Side-chain changes in a minibinder against YedF

An aspartate stands out on one helix of the target site, a negative charge next to a patch of leucine and isoleucine side chains. The target is the sulfurtransferase-like selenium metabolism protein YedF from Bacteroidota, and the design is a 71-residue minibinder that meets it with two helices. Every structure and outcome here is a computed prediction, and nothing has been measured.

Target sequence: MHRNTLIQVTQNGMGNGSEELGVKLASNYFKLLDAENRLPKIIVFYNAGVKLICEDSPALEGLQNLANKGVSMLACKTCLDHYNLLDKVKVGNVGSMPDIITLQADADKVINL

Starting binder sequence: PSVEEDGREFDRMMRQARREVAPLGTQALFDAFAEIMRERLRRRMARAAREARERALASGGGAAALKKLLQ

The aspartate is target D99, which contacts M14 and forms a salt bridge with R18, both on binder helix 1. Binder helix 2 lays F30, F33, A34 and M37 across the patch formed by target I42, L74 and L103. Each mutant makes one change to the baseline, meaning the best design so far.

Mutant 1. The predicted consequence of Q to E at position 27 is weakened binding. Q27, on binder helix 2, hydrogen bonds to target D108, while the mutant cannot be placed reliably on the target. Glutamate lacks the amide's hydrogen bond donor, so loss of that bond may contribute, but without a pose the cause is uncertain. The starting design remains the baseline.

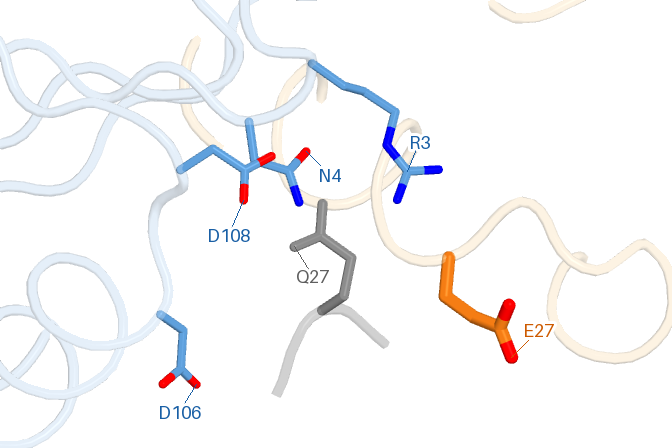
Q to E at position 27, laid onto the earlier design's pose, with the old side chain in gray, the new one in orange and target R3, N4, D106 and D108 in blue. These views use one predicted model apiece and draw its polar contacts as dashes; the description keeps to bonds found in a majority of the models.

Mutant 2. The binder is modified by A to S at position 34, and its predicted affinity holds about steady. Alanine, on helix 2, rests against target K41 and I42 and makes a backbone hydrogen bond to target S72. Serine does the same. The added hydroxyl seems to fit without finding a partner of its own, and A34 stays.

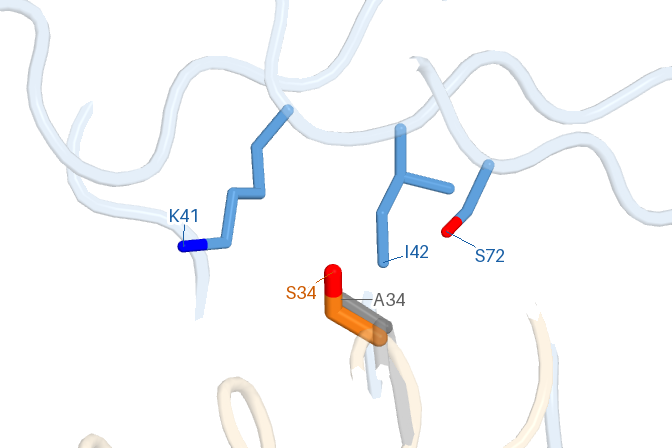
A to S at position 34, with target K41, I42 and S72.

Mutant 3. With F to M at position 33, the modelled interaction with the target benefits. The phenylalanine on helix 2 lies against target T102 and L103, and methionine keeps both while also reaching D99. Elsewhere, binder R18 gains packing with target P98 and T102, and binder F30 with target L6. Binder F10 loses target G95, and the hydrogen bonds from binder Q27 to target D108 and from binder D31 to target N4 drop out. A flexible side chain may let the binder settle more closely along the target helix than a rigid ring does. M33 is carried forward.

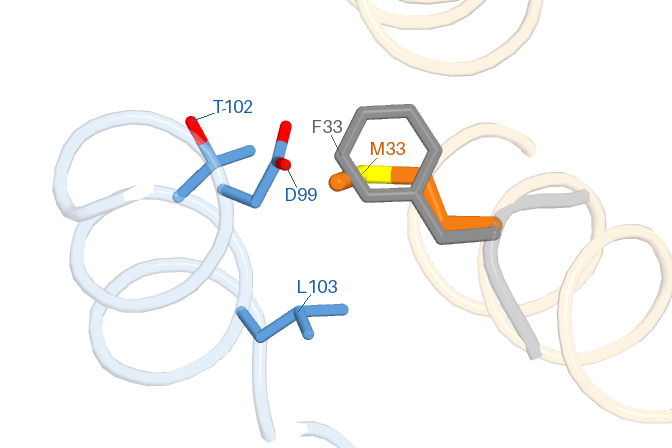
F to M at position 33, with target D99, T102 and L103.

Mutant 4. G to Q at position 7: predicted binding improves over the baseline. Glycine, on helix 1, has no consistent contact with the target, whereas glutamine hydrogen bonds to the backbone of target V94. The gain plausibly comes from an amide long enough to reach that strand, and replacing glycine may also steady the binder helix. Q7 joins M33 in the baseline.

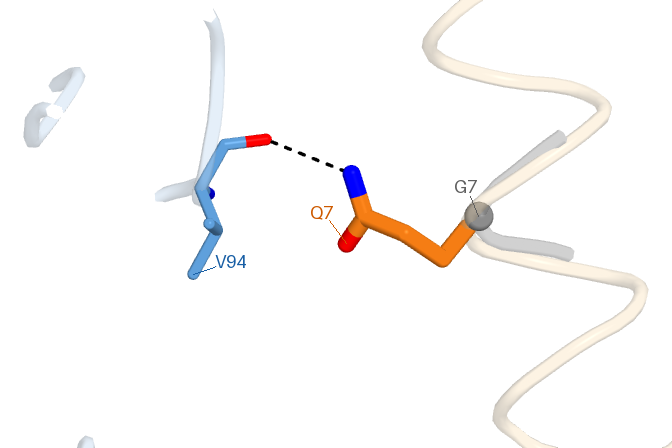
G to Q at position 7, with target V94.

Mutant 5. Once T to Y at position 26 is made, binding is expected to stay about level with the baseline. Threonine and tyrosine both lean on target D106 from helix 2. The ring picks up no further partner, which suggests that its extra surface goes unused. T26 is retained.

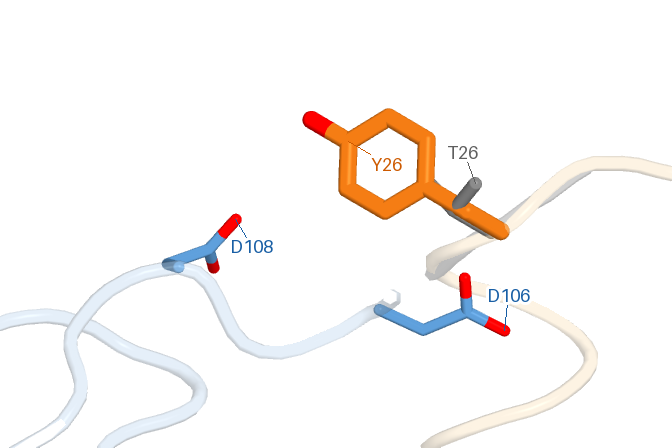
T to Y at position 26, with target D106 and D108.

Mutant 6. Following F to L at position 30, computed affinity is roughly maintained. F30, on helix 2, nestles among target N4, L6, K41, I42, L103, D106 and A107, and leucine keeps only N4, L103 and D106. Binder A34 also loses its packing with target K41 and I42, and binder M37 loses I42. In exchange, M37 gains target L103 and a backbone hydrogen bond to target N93, and binder Q27 bonds to target N4. These shifts may compensate for the smaller side chain. The baseline keeps F30.

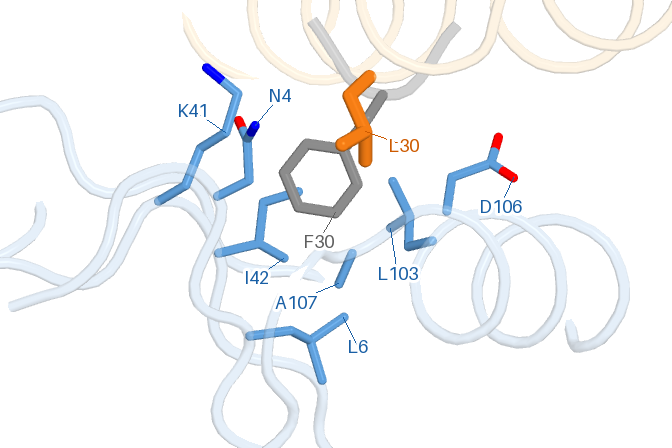
F to L at position 30, with target N4, L6, K41, I42, L103, D106 and A107.

Mutant 7. The predicted consequence of Q to D at position 27 is essentially preserved binding. In the current baseline, Q27 only grazes target R3 and N4 and no longer bonds to D108. Aspartate sits near the negative charge of target D108 at no evident cost, so repulsion alone is a poor account of the earlier glutamate result. The two acids are tested on different baselines, however, and only glutamate replaces a glutamine bonded to D108. Q27 stays.

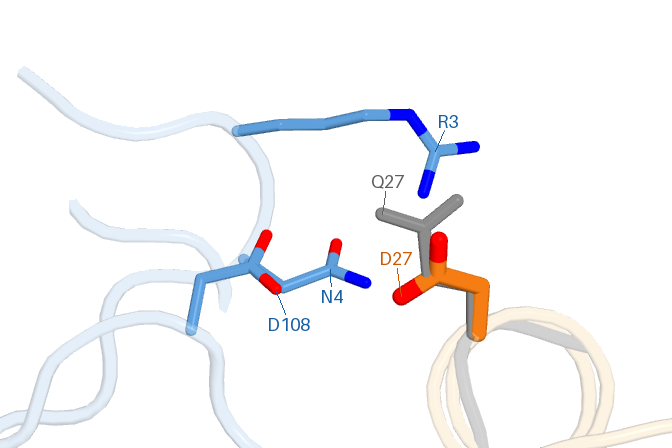
Q to D at position 27, with target R3, N4 and D108.

Mutant 8. The binder is modified by Q to I at position 27, and its predicted affinity falls sharply. No dependable bound arrangement emerges, and glutamine's faint contacts with target R3 and N4 do not explain so large a loss. A branched, nonpolar side chain may be a poor match for these polar surroundings. The change is dropped.

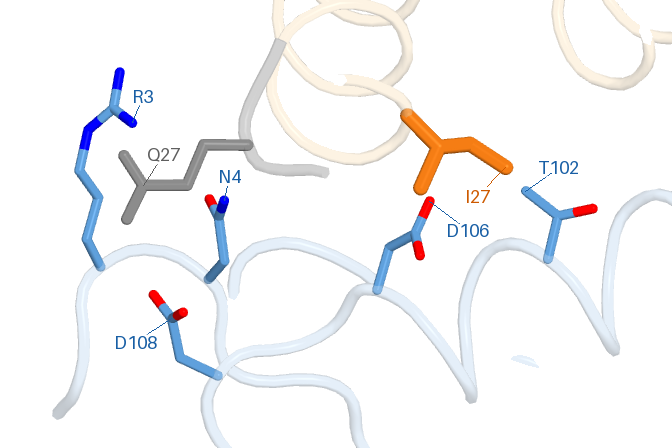
Q to I at position 27, laid onto the earlier design's pose, with target R3, N4, T102, D106 and D108.

Mutant 9. With M to R at position 14, the modelled interaction suffers badly. In the baseline, M14 extends from helix 1 to target L74 and D99, while the arginine mutant has no trustworthy placement. Although arginine could in principle pair with D99, it would also bring a charge toward the nonpolar L74 and near binder R18, which may be costly. M14 is kept.

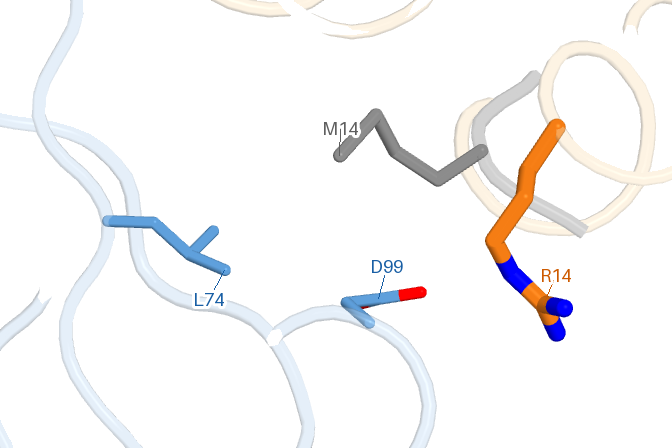
M to R at position 14, with target L74 and D99.

Mutant 10. F to L at position 10: predicted binding deteriorates against the baseline. F10, on helix 1, covers target L74 and N93, but leucine reaches only N93. Binder Q7 gains packing with target V94, and the hydrogen bonds to target N93 rearrange, with binder R40 losing one, R44 gaining one and M37 gaining a backbone bond. These additions apparently fail to make up for the lost hydrophobic contact with L74. F10 remains.

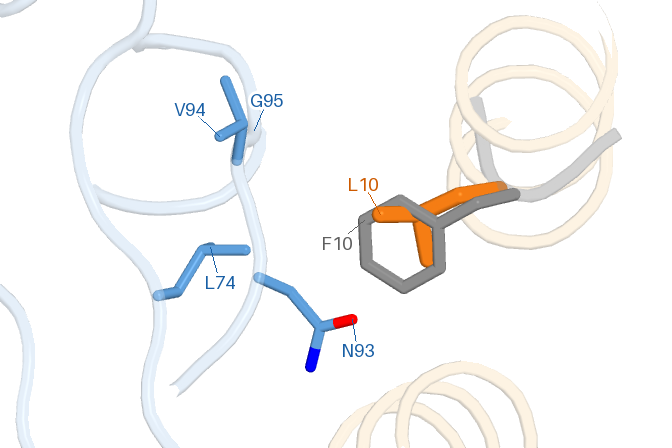
F to L at position 10, with target L74, N93, V94 and G95.

Mutant 11. Once F to Y at position 30 is made, binding is expected to decrease. Tyrosine keeps most of the ring's contacts and adds a hydrogen bond to the backbone of target T5, but it loses target L6. Burying a hydroxyl means stripping water from it, which may cost more here than the new bond returns. The baseline is unchanged.

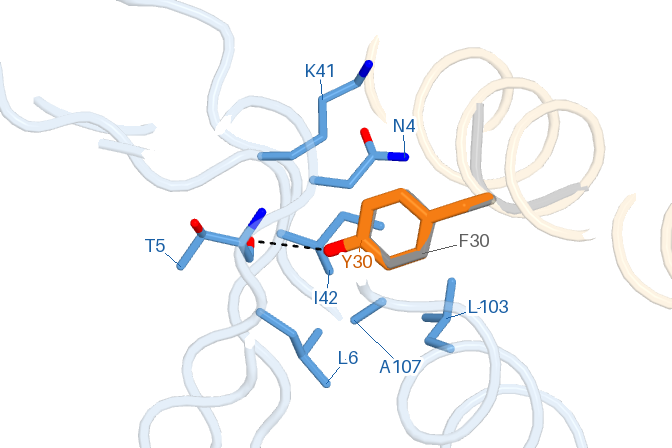
F to Y at position 30, with target N4, T5, L6, K41, I42, L103 and A107.

Mutant 12. Following M to Y at position 14, computed affinity decreases steeply. Methionine fits against target L74 and D99, whereas with tyrosine the binder's position is too uncertain to assign contacts. A broad, rigid ring may be unable to follow the shape that the flexible chain adopts. Methionine stays.

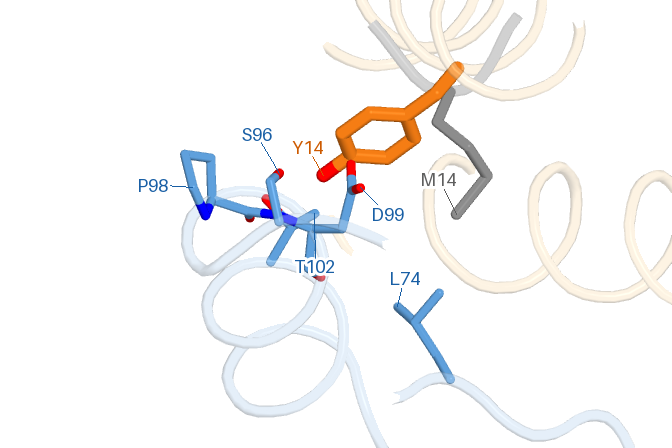
M to Y at position 14, laid onto the earlier design's pose, with target L74, S96, P98, D99 and T102.

Mutant 13. The predicted consequence of M to A at position 14 is greatly weakened binding. Again no reliable complex forms in the prediction, and alanine is probably too short to replace methionine's contacts with target L74 and D99. Since a small residue fails alongside arginine and tyrosine, excess bulk cannot be the whole explanation. The position appears to need a slender nonpolar chain that fills the space, and M14 is retained.

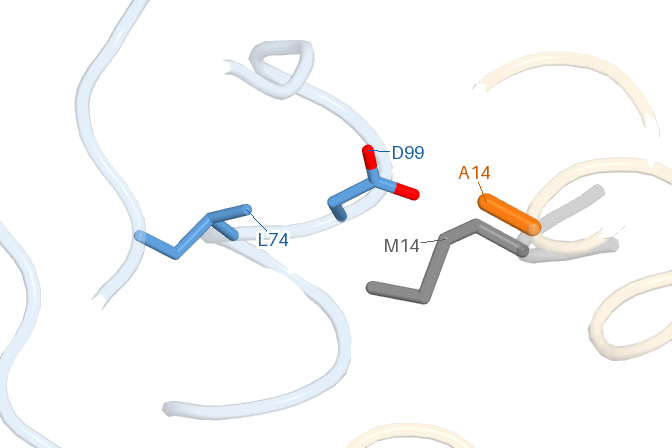
M to A at position 14, with target L74 and D99.

Mutant 14. The binder is modified by T to H at position 26, and its predicted affinity stays about the same. Histidine rests on target D106 just as threonine does, with no added hydrogen bond or salt bridge. Together with the tyrosine result, this suggests a tolerant position at the rim of the interface. T26 stays in the baseline.

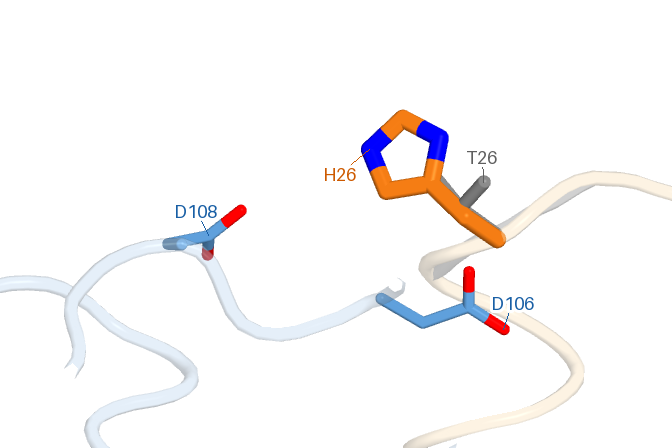
T to H at position 26, with target D106 and D108.

Mutant 15. With F to M at position 10, the modelled interaction suffers. Like leucine, methionine holds target N93 and lets go of L74. The same shifts follow: binder Q7 gains packing with target V94, and binder M37 and R44 gain hydrogen bonds to N93 as R40 loses its own. The matching results suggest that the aromatic ring is what spans L74 and N93, so F10 is kept.

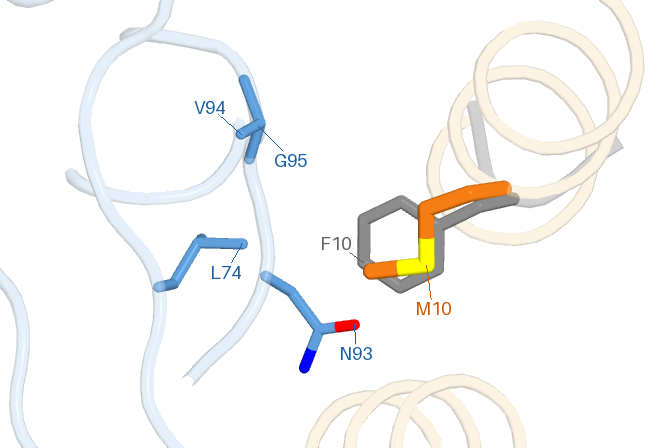
F to M at position 10, with target L74, N93, V94 and G95.

Mutant 16. L to H at position 41: predicted binding improves over the baseline. Binder L41, on helix 2, sits against target A67. Histidine preserves that contact and adds a hydrogen bond to neighbouring N68. A ring that can both pack and hydrogen bond probably suits this partly polar stretch of target helix better than a plain hydrocarbon. H41 is carried forward.

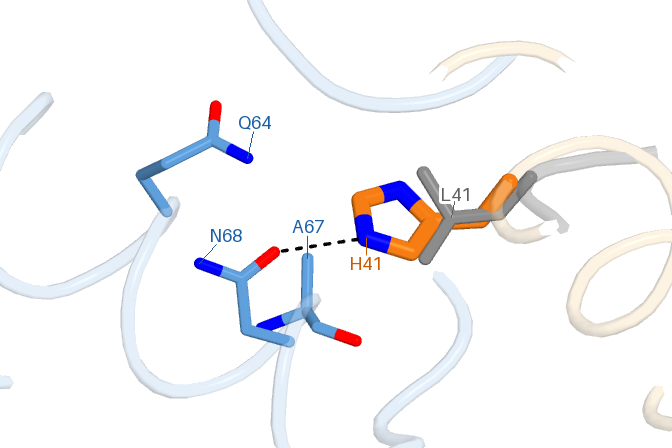
L to H at position 41, with target Q64, A67 and N68.

The best design overall combines G to Q at position 7, F to M at position 33 and L to H at position 41. It ranks far above the start in predicted binding, and its interface is modelled with confidence.

Final binder sequence: PSVEEDQREFDRMMRQARREVAPLGTQALFDAMAEIMRERHRRRMARAAREARERALASGGGAAALKKLLQ

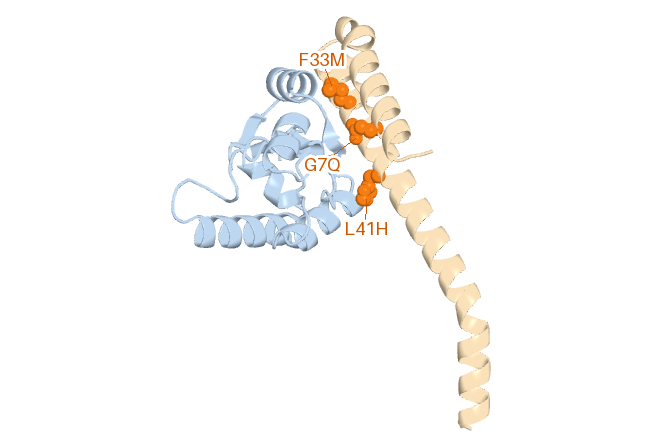
The whole final complex, with the target in pale blue, the binder in pale orange and the changed side chains Q7, M33 and H41 as orange spheres.

For this target, the predictions favor a closely fitted nonpolar centre over target I42, L74 and L103 and alongside D99. On the binder, that means methionine at 14, phenylalanine at 10, methionine in preference to phenylalanine at 33, and phenylalanine or leucine at 30. Alanine or serine serves at 34. Binder M37 and the salt bridge from binder R18 to target D99 are present in both the starting and final designs, though no mutant tests them.

Around that centre, the predictions favor polar side chains that reach a partner: glutamine at 7 for the backbone of target V94, and histidine at 41 for target N68. Binder position 26 accepts threonine, tyrosine or histidine, and position 27 accepts glutamine or aspartate. The choices expected to weaken binding most are arginine, tyrosine or alanine at 14 and isoleucine at 27. The predictions also argue against leucine or methionine at 10, tyrosine at 30 and, at least in the starting design, glutamate at 27.